# Mutations in a minibinder against a GIY-YIG domain-containing protein

The starting design was a helical minibinder of 76 residues that laid its first and third helices against a loop-rich face of a GIY-YIG domain-containing protein from Actinomycetota.

Target sequence: MSKHPNGGDLPFEIDLSLFSGWVRFSELPSTDVPRGPGVYVVVRPTDTPPQFLDVSPAGHFKGIDRTEPVAALQDRWVPESRVIYIGKANAGKTGRRGLHVRLSEYRRYGAGEPVAHTGGRRVWQLADHADLLVGWRETSDADAAPTESAMIAAFRDHHGRLPFANGRL

Starting binder: MRDLLRQRLQLRASKRLKRAIEASDPKATDADLEAIFEKEKRRAKRVHRANGVSPDDVVEVMRIYLEEAKRVFRKR

This is the structural model for those sequences.
Amino acid sequence: MSKHPNGGDLPFEIDLSLFSGWVRFSELPSTDVPRGPGVYVVVRPTDTPPQFLDVSPAGHFKGIDRTEPVAALQDRWVPESRVIYIGKANAGKTGRRGLHVRLSEYRRYGAGEPVAHTGGRRVWQLADHADLLVGWRETSDADAAPTESAMIAAFRDHHGRLPFANGRL
Amino acid sequence: MRDLLRQRLQLRASKRLKRAIEASDPKATDADLEAIFEKEKRRAKRVHRANGVSPDDVVEVMRIYLEEAKRVFRKR
């Protein structure tokens, strides 16, 4: 590779060294989250086996209960990776819906508020969801979707399946 | 202001760890990678303390990166 005069770049499916933030969802309101477009990941900072809540704190408040059975959650768990969700934030029509807005919606959805962020909803059934870390990487608006797709594809190529909380959304 | 400093220090530490790992032997063992991590951890702690920022969160993130690096190096 052209970047390896004496060796090579380390091939990662997701290069976490490019991500900023690394805060709990509860810390997002007091964090300077970029307002522009980008991609983000959710990481569980432990390798301990997951425990799942029988009832999701998310989404059900609006009369739609999106709780998944614990057996289904166990079936989707990817024990070899700490990355459990990959998402993107586009700028939207007005250019004002970037990372800041999207991650706020994610946190608020998990708290049961009437906002729409069903993507990644499985994270809220983790018993330790309060310990999850969010990292983000700014992109151009045009690059957000291809970057997200590339990260998901790399994850799937490596693990044979999607991240725990990705899919069917 | 303090939050932006924390974010910058964290990103800097992660990128420095990445560069140190990239400069290592492609066949580096887990022990070799841990040695690199320990050196970079000491530096990150020193930098954070000098800026009045707790190093605990950034060390946790550096560990996540290290464990991914180990998985990559173990090749099947």

All structures here were computed, so every effect on binding is a prediction rather than a measurement.

Binder helix 1 ran from target Asp32 past Gly21, Leu18 and Ser17 to Asp15, which formed a salt bridge with binder Lys18. Helix 3 supplied much of the hydrophobic contact: its Val61 rested on target Trp22, its Ile64 on target Val43, and its Tyr65, Glu68, Ala69 and Val72 around target Phe12. Each round mutated the incumbent, the best design up to that point.

1. D57W replaced binder Asp57, a helix 3 residue with no stable target contact. The variant was predicted to bind worse and was dropped. It could not be placed reliably on the target, so no contact explained the cost of exchanging a small acid for an indole.

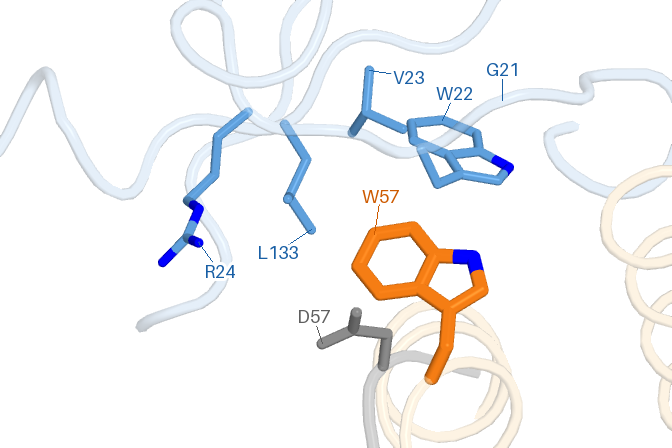
D57W near target Gly21, Trp22, Val23, Arg24 and Leu133, with the old side chain gray, the new one orange and target residues blue. The close-ups each come from a single predicted structure, whose polar contacts are dashed; the text goes by what most predictions agree on, which may be fewer bonds.

2. E60D/A69L changed two helix 3 residues. Binder Glu60 had formed a salt bridge with target Arg24 and touched Pro45 and Leu133, while binder Ala69 lay against target Phe12. Predicted binding was far worse, and no dependable pose emerged. Leucine may have crowded Phe12, or the shorter acid may have fallen short of its partners, but the two effects were not separated.

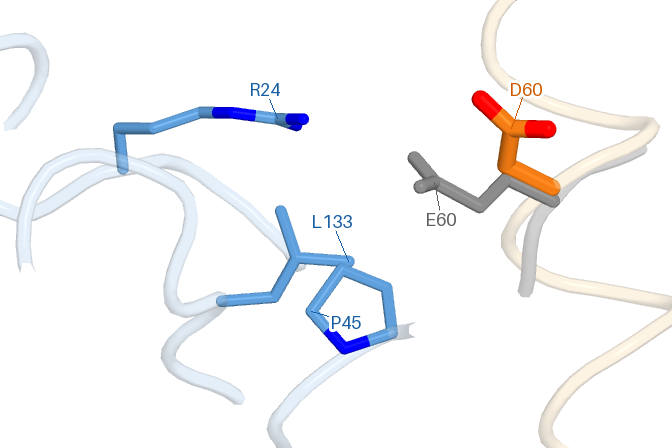
E60D with target Arg24, Pro45 and Leu133, the variant superposed on the earlier design's pose.

3. M1S altered the binder's N-terminus, where Met1 had no consistent partner. This design was predicted to bind far better and became the incumbent. Ser1 hydrogen-bonded to target Asp32. Binder Gln7 also gained packing and a hydrogen bond with target Trp136, and binder Gln10 bonded to the backbone of target Gly21, although binder Tyr65 and Arg71 lost target Leu16 and Asp47, respectively. A small hydroxyl suits an exposed carboxylate and probably helped seat this end of helix 1.

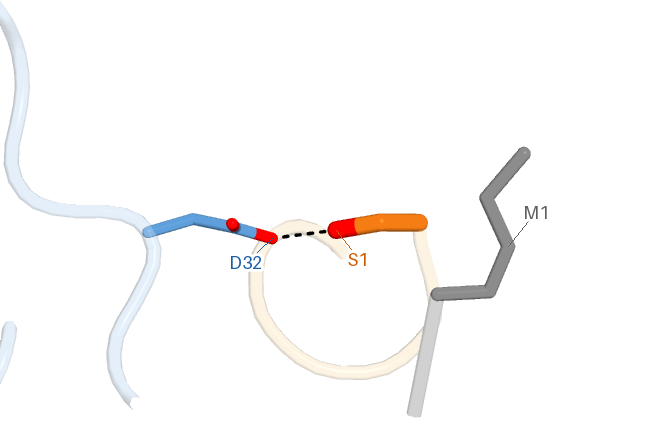
M1S beside target Asp32.

4. S24Q lengthened binder Ser24, a loop residue that only grazed target Asn6. The prediction was for worse binding, so serine stayed. Gln24 merely brushed target Gly7, and such marginal contacts did not account for the loss.

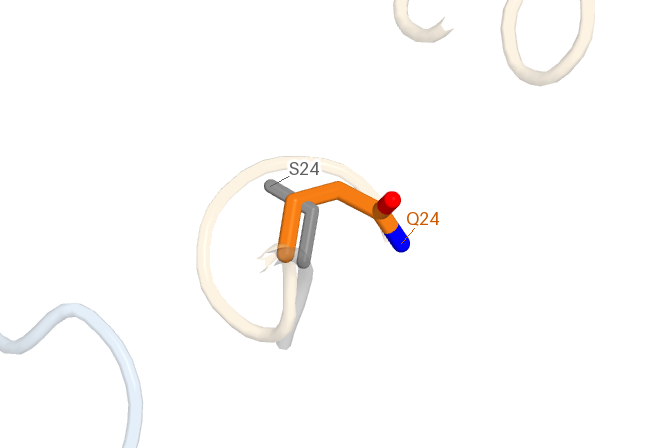
S24Q, with no target residue close enough to draw.

5. K15H exchanged binder Lys15 in helix 1, which had made glancing contact with target Ser17. Modelled binding became far worse. His15 found no lasting partner, and the binder shifted on the target. The damage may have reflected that repositioning more than the loss of one faint contact.

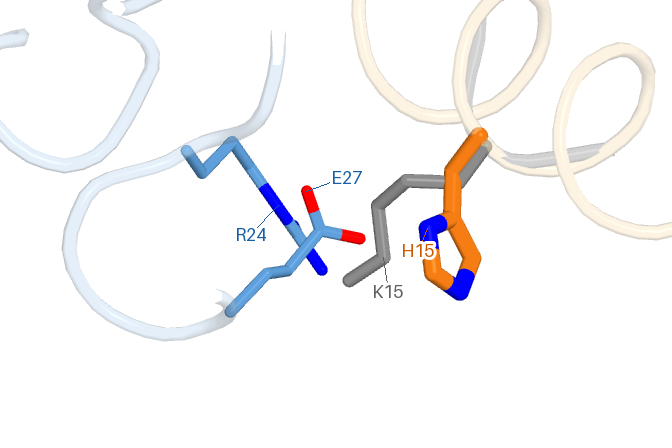
K15H with target Arg24 and Glu27, the old binder superposed on the new pose.

6. R76L put leucine at the binder's C-terminus, where Arg76 had skimmed target Gly7 and Leu10. It was predicted to bind far worse, and its placement was uncertain. A polar, charged end may suit this target loop better than a hydrophobic one, though arginine's slight contacts hardly explained so large an effect.

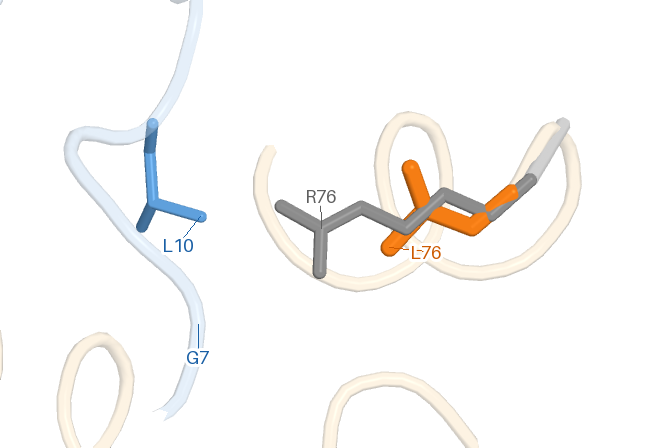
R76L near target Gly7 and Leu10, the variant superposed on the earlier design's pose.

7. S1H/S14H replaced two binder serines, Ser1 with its hydrogen bond to target Asp32 and Ser14, which lay in helix 1 against target Ser17. The pair gave far worse predicted binding. No trustworthy pose was available to inspect. An imidazole might have been too bulky at either site, but neither mutation could be blamed alone.

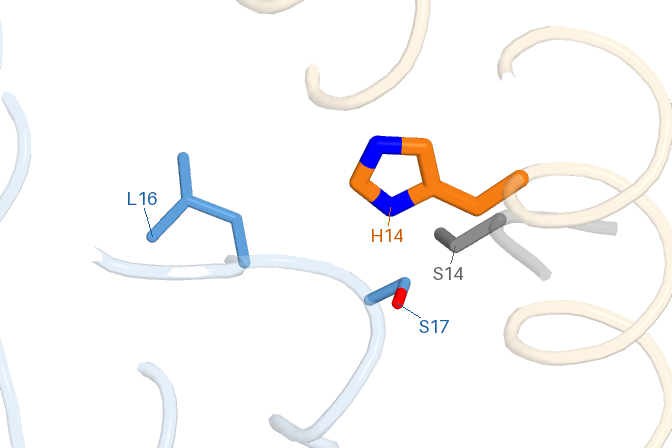
S14H beside target Leu16 and Ser17.

8. Y65I/E68Q changed the middle of helix 3. Binder Tyr65 had touched target Phe12 and Ser17, and binder Glu68 had leaned on Phe12 close to the like charge of target Glu13. Predicted to bind better, this variant became the incumbent, with Ser1 retained. Ile65 lay against target Leu16 and Ser17, while Gln68 contacted target Phe12 and Glu13 and hydrogen-bonded to the backbone of Ile14. Target Phe12 gained binder Lys18 as a neighbor and lost binder Val72; binder Lys15 and Glu22 also engaged target Ser17 and Asn6, respectively. The amide plausibly relieved repulsion while supplying a donor, and isoleucine may have fitted more snugly, but the credit belonged to the pair.

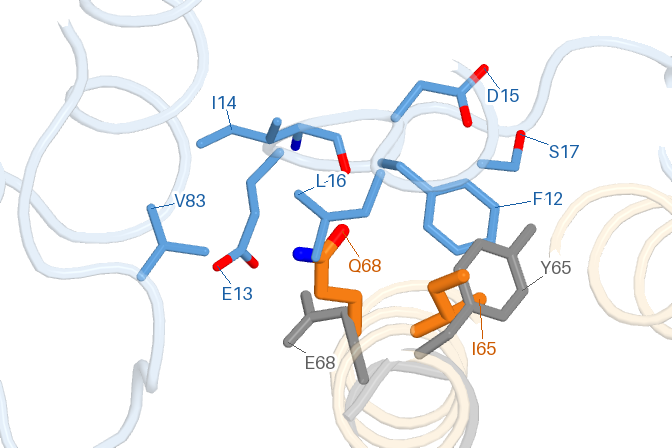
Y65I/E68Q among target Phe12, Glu13, Ile14, Asp15, Leu16, Ser17 and Val83.

9. Q68N/F73A shortened two helix 3 side chains: Gln68, with its contacts to target Phe12, Glu13 and Ile14, and Phe73, which rested on target Asn6 and Leu10. Binding was predicted to be worse. Asn68 kept only Glu13, Ala73 had no steady partner, and binder Lys18 and Glu22 lost contacts too. Reach probably mattered at one or both positions, since the backbone hydrogen bond and the aromatic packing disappeared together.

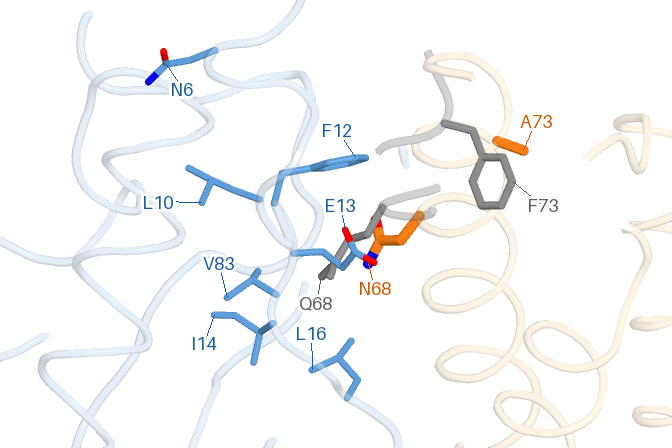
Q68N/F73A with target Asn6, Leu10, Phe12, Glu13, Ile14, Leu16 and Val83.

10. K18R swapped binder Lys18 in helix 1, which touched target Phe12 and Ser17 and paired with Asp15. Predicted binding was essentially unchanged, and lysine was kept. Arg18 preserved the salt bridge and the contacts with Phe12 and Ser17, suggesting that either long cation could serve.

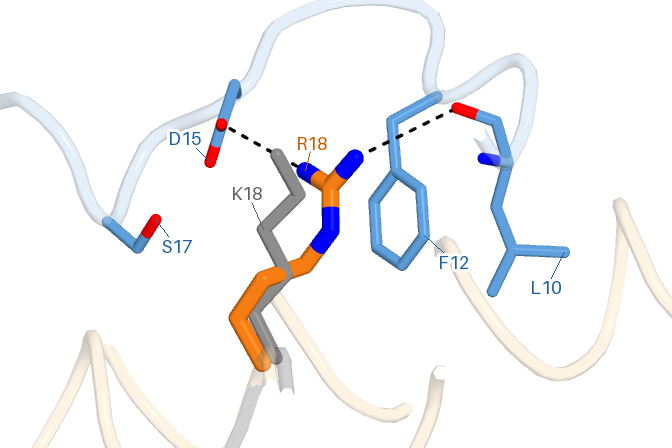
K18R with target Leu10, Phe12, Asp15 and Ser17.

11. E60M removed the charge from binder Glu60, which in this incumbent touched only target Pro45. The variant was predicted to bind about as well and was not adopted. Met60 lay against target Pro45 and Leu133, while binder Glu22 lost its backbone bond to target Asn6. The acid seemed dispensable here, at least when its replacement was similarly long.

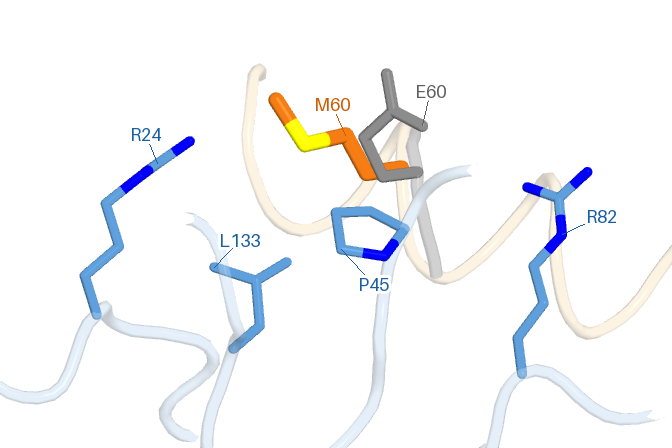
E60M with target Arg24, Pro45, Arg82 and Leu133.

12. E22S trimmed binder Glu22, near the end of helix 1. It had contacted target Gly8 and Leu10, approached the like-charged Asp9, and made a backbone hydrogen bond to Asn6. This made little difference to predicted binding, and the incumbent stood. Ser22 scarcely reached Leu10, and binder Ser24 lost its bond to Asn6, though binder Val72 regained target Phe12. Relief of repulsion may have offset the lost contacts.

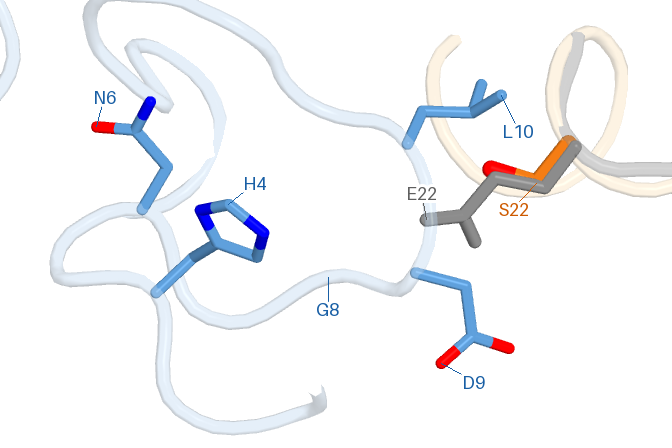
E22S with target His4, Asn6, Gly8, Asp9 and Leu10.

13. L4Q placed an amide early in helix 1, where binder Leu4 had rested against target Asp32. Modelled binding stayed about level, so leucine remained. Gln4 hydrogen-bonded to Asp32, but binder Ser1 stopped doing so, which looked like an exchange of donors with no net benefit.

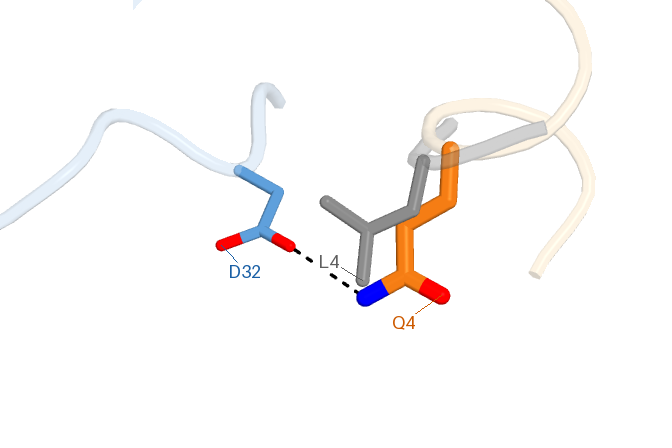
L4Q beside target Asp32.

14. A23M extended binder Ala23 at the tip of helix 1, just within reach of target His4, Pro5 and Asn6. It was predicted to bind much like the incumbent and was not carried forward. Met23 settled against His4 and Pro5, but packing on this possibly mobile target tail appeared to add little.

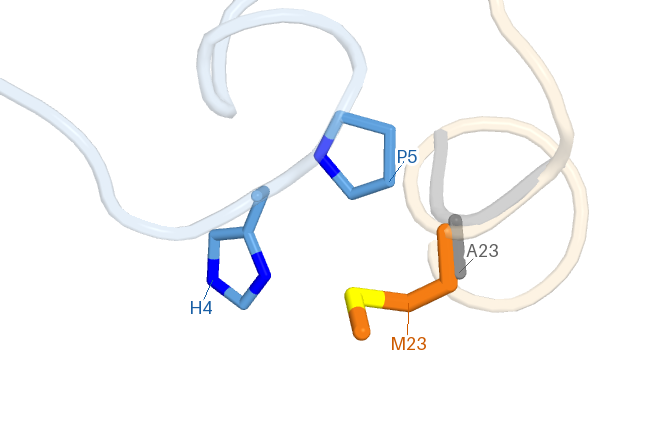
A23M beside target His4 and Pro5.

15. D3S/D57K removed two binder acids. Asp3 in helix 1 had touched target Thr31 and Asp32, bonding to the latter's backbone despite their shared charge. Binder Asp57 by now lay on target Trp22 and Leu133 and formed a salt bridge with Arg24, close to Glu27. Together the mutations made predicted binding worse. Ser3 kept the backbone bond, whereas Lys57 paired with Glu27 and gave up the other partners, leaving Arg24 to binder Glu60. Binder Arg6 also lost its bond to target Gly21. A preference for aspartate at position 57 would fit round 1 as well, although D3S may have contributed.

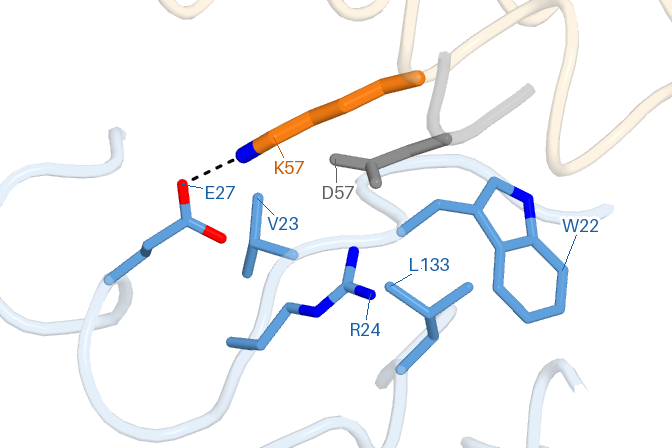
D57K with target Trp22, Val23, Arg24, Glu27 and Leu133.

16. D3K/E22Y changed both ends of helix 1, where binder Asp3 met target Thr31 and Asp32, and binder Glu22 met target Asn6, Gly8 and Leu10. The result was predicted to bind far worse. Lys3 bonded to the backbone of target Ser30 instead of pairing with Asp32, and Tyr22 held no stable contact. Binder Ser1, Gln10 and Lys18 lost target Asp32, Trp22 and Phe12, respectively. Either mutation could have unsettled the helix, and removing two like-charge pairings evidently did not compensate.

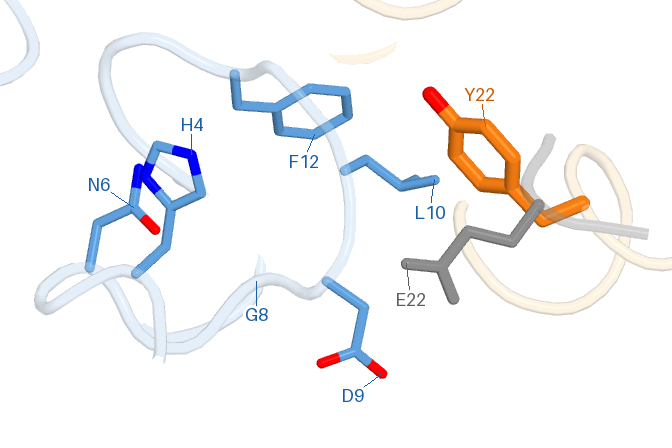
E22Y with target His4, Asn6, Gly8, Asp9, Leu10 and Phe12.

The best design was the incumbent from round 8, carrying M1S/Y65I/E68Q. Its interface was modelled with confidence, and it was predicted to bind far better than the start.

Final binder: SRDLLRQRLQLRASKRLKRAIEASDPKATDADLEAIFEKEKRRAKRVHRANGVSPDDVVEVMRIILEQAKRVFRKR

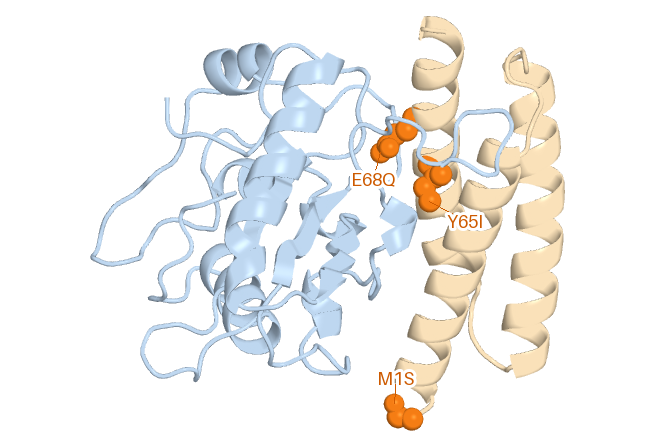
The final complex, with the target pale blue, the binder pale orange and side chains that differ from the start as orange spheres.

For this target, the predictions favored a binder anchored along both helices. On the helix 1 side, that meant a small hydrogen-bond donor at position 1 for target Asp32, and lysine or arginine at 18 for target Asp15. On helix 3, they favored isoleucine at 65 against target Leu16, together with a neutral amide at 68 long enough to reach the backbone of target Ile14. Binder Gln7, Leu11, Val61 and Ile64 also carried the modelled interface but were never varied.

The predictions also favored keeping binder Lys15, Ser24, Asp57 and Arg76, where substitutions were costly even when contacts looked sparse. Paired mutations argued, less securely, against added bulk at binder positions 1, 14, 22 and 69, against lysine at 3, and against losing the ring at 73. Glutamine at 4, serine at 22 and methionine at 23 or 60 were tolerated, with no predicted gain in binding.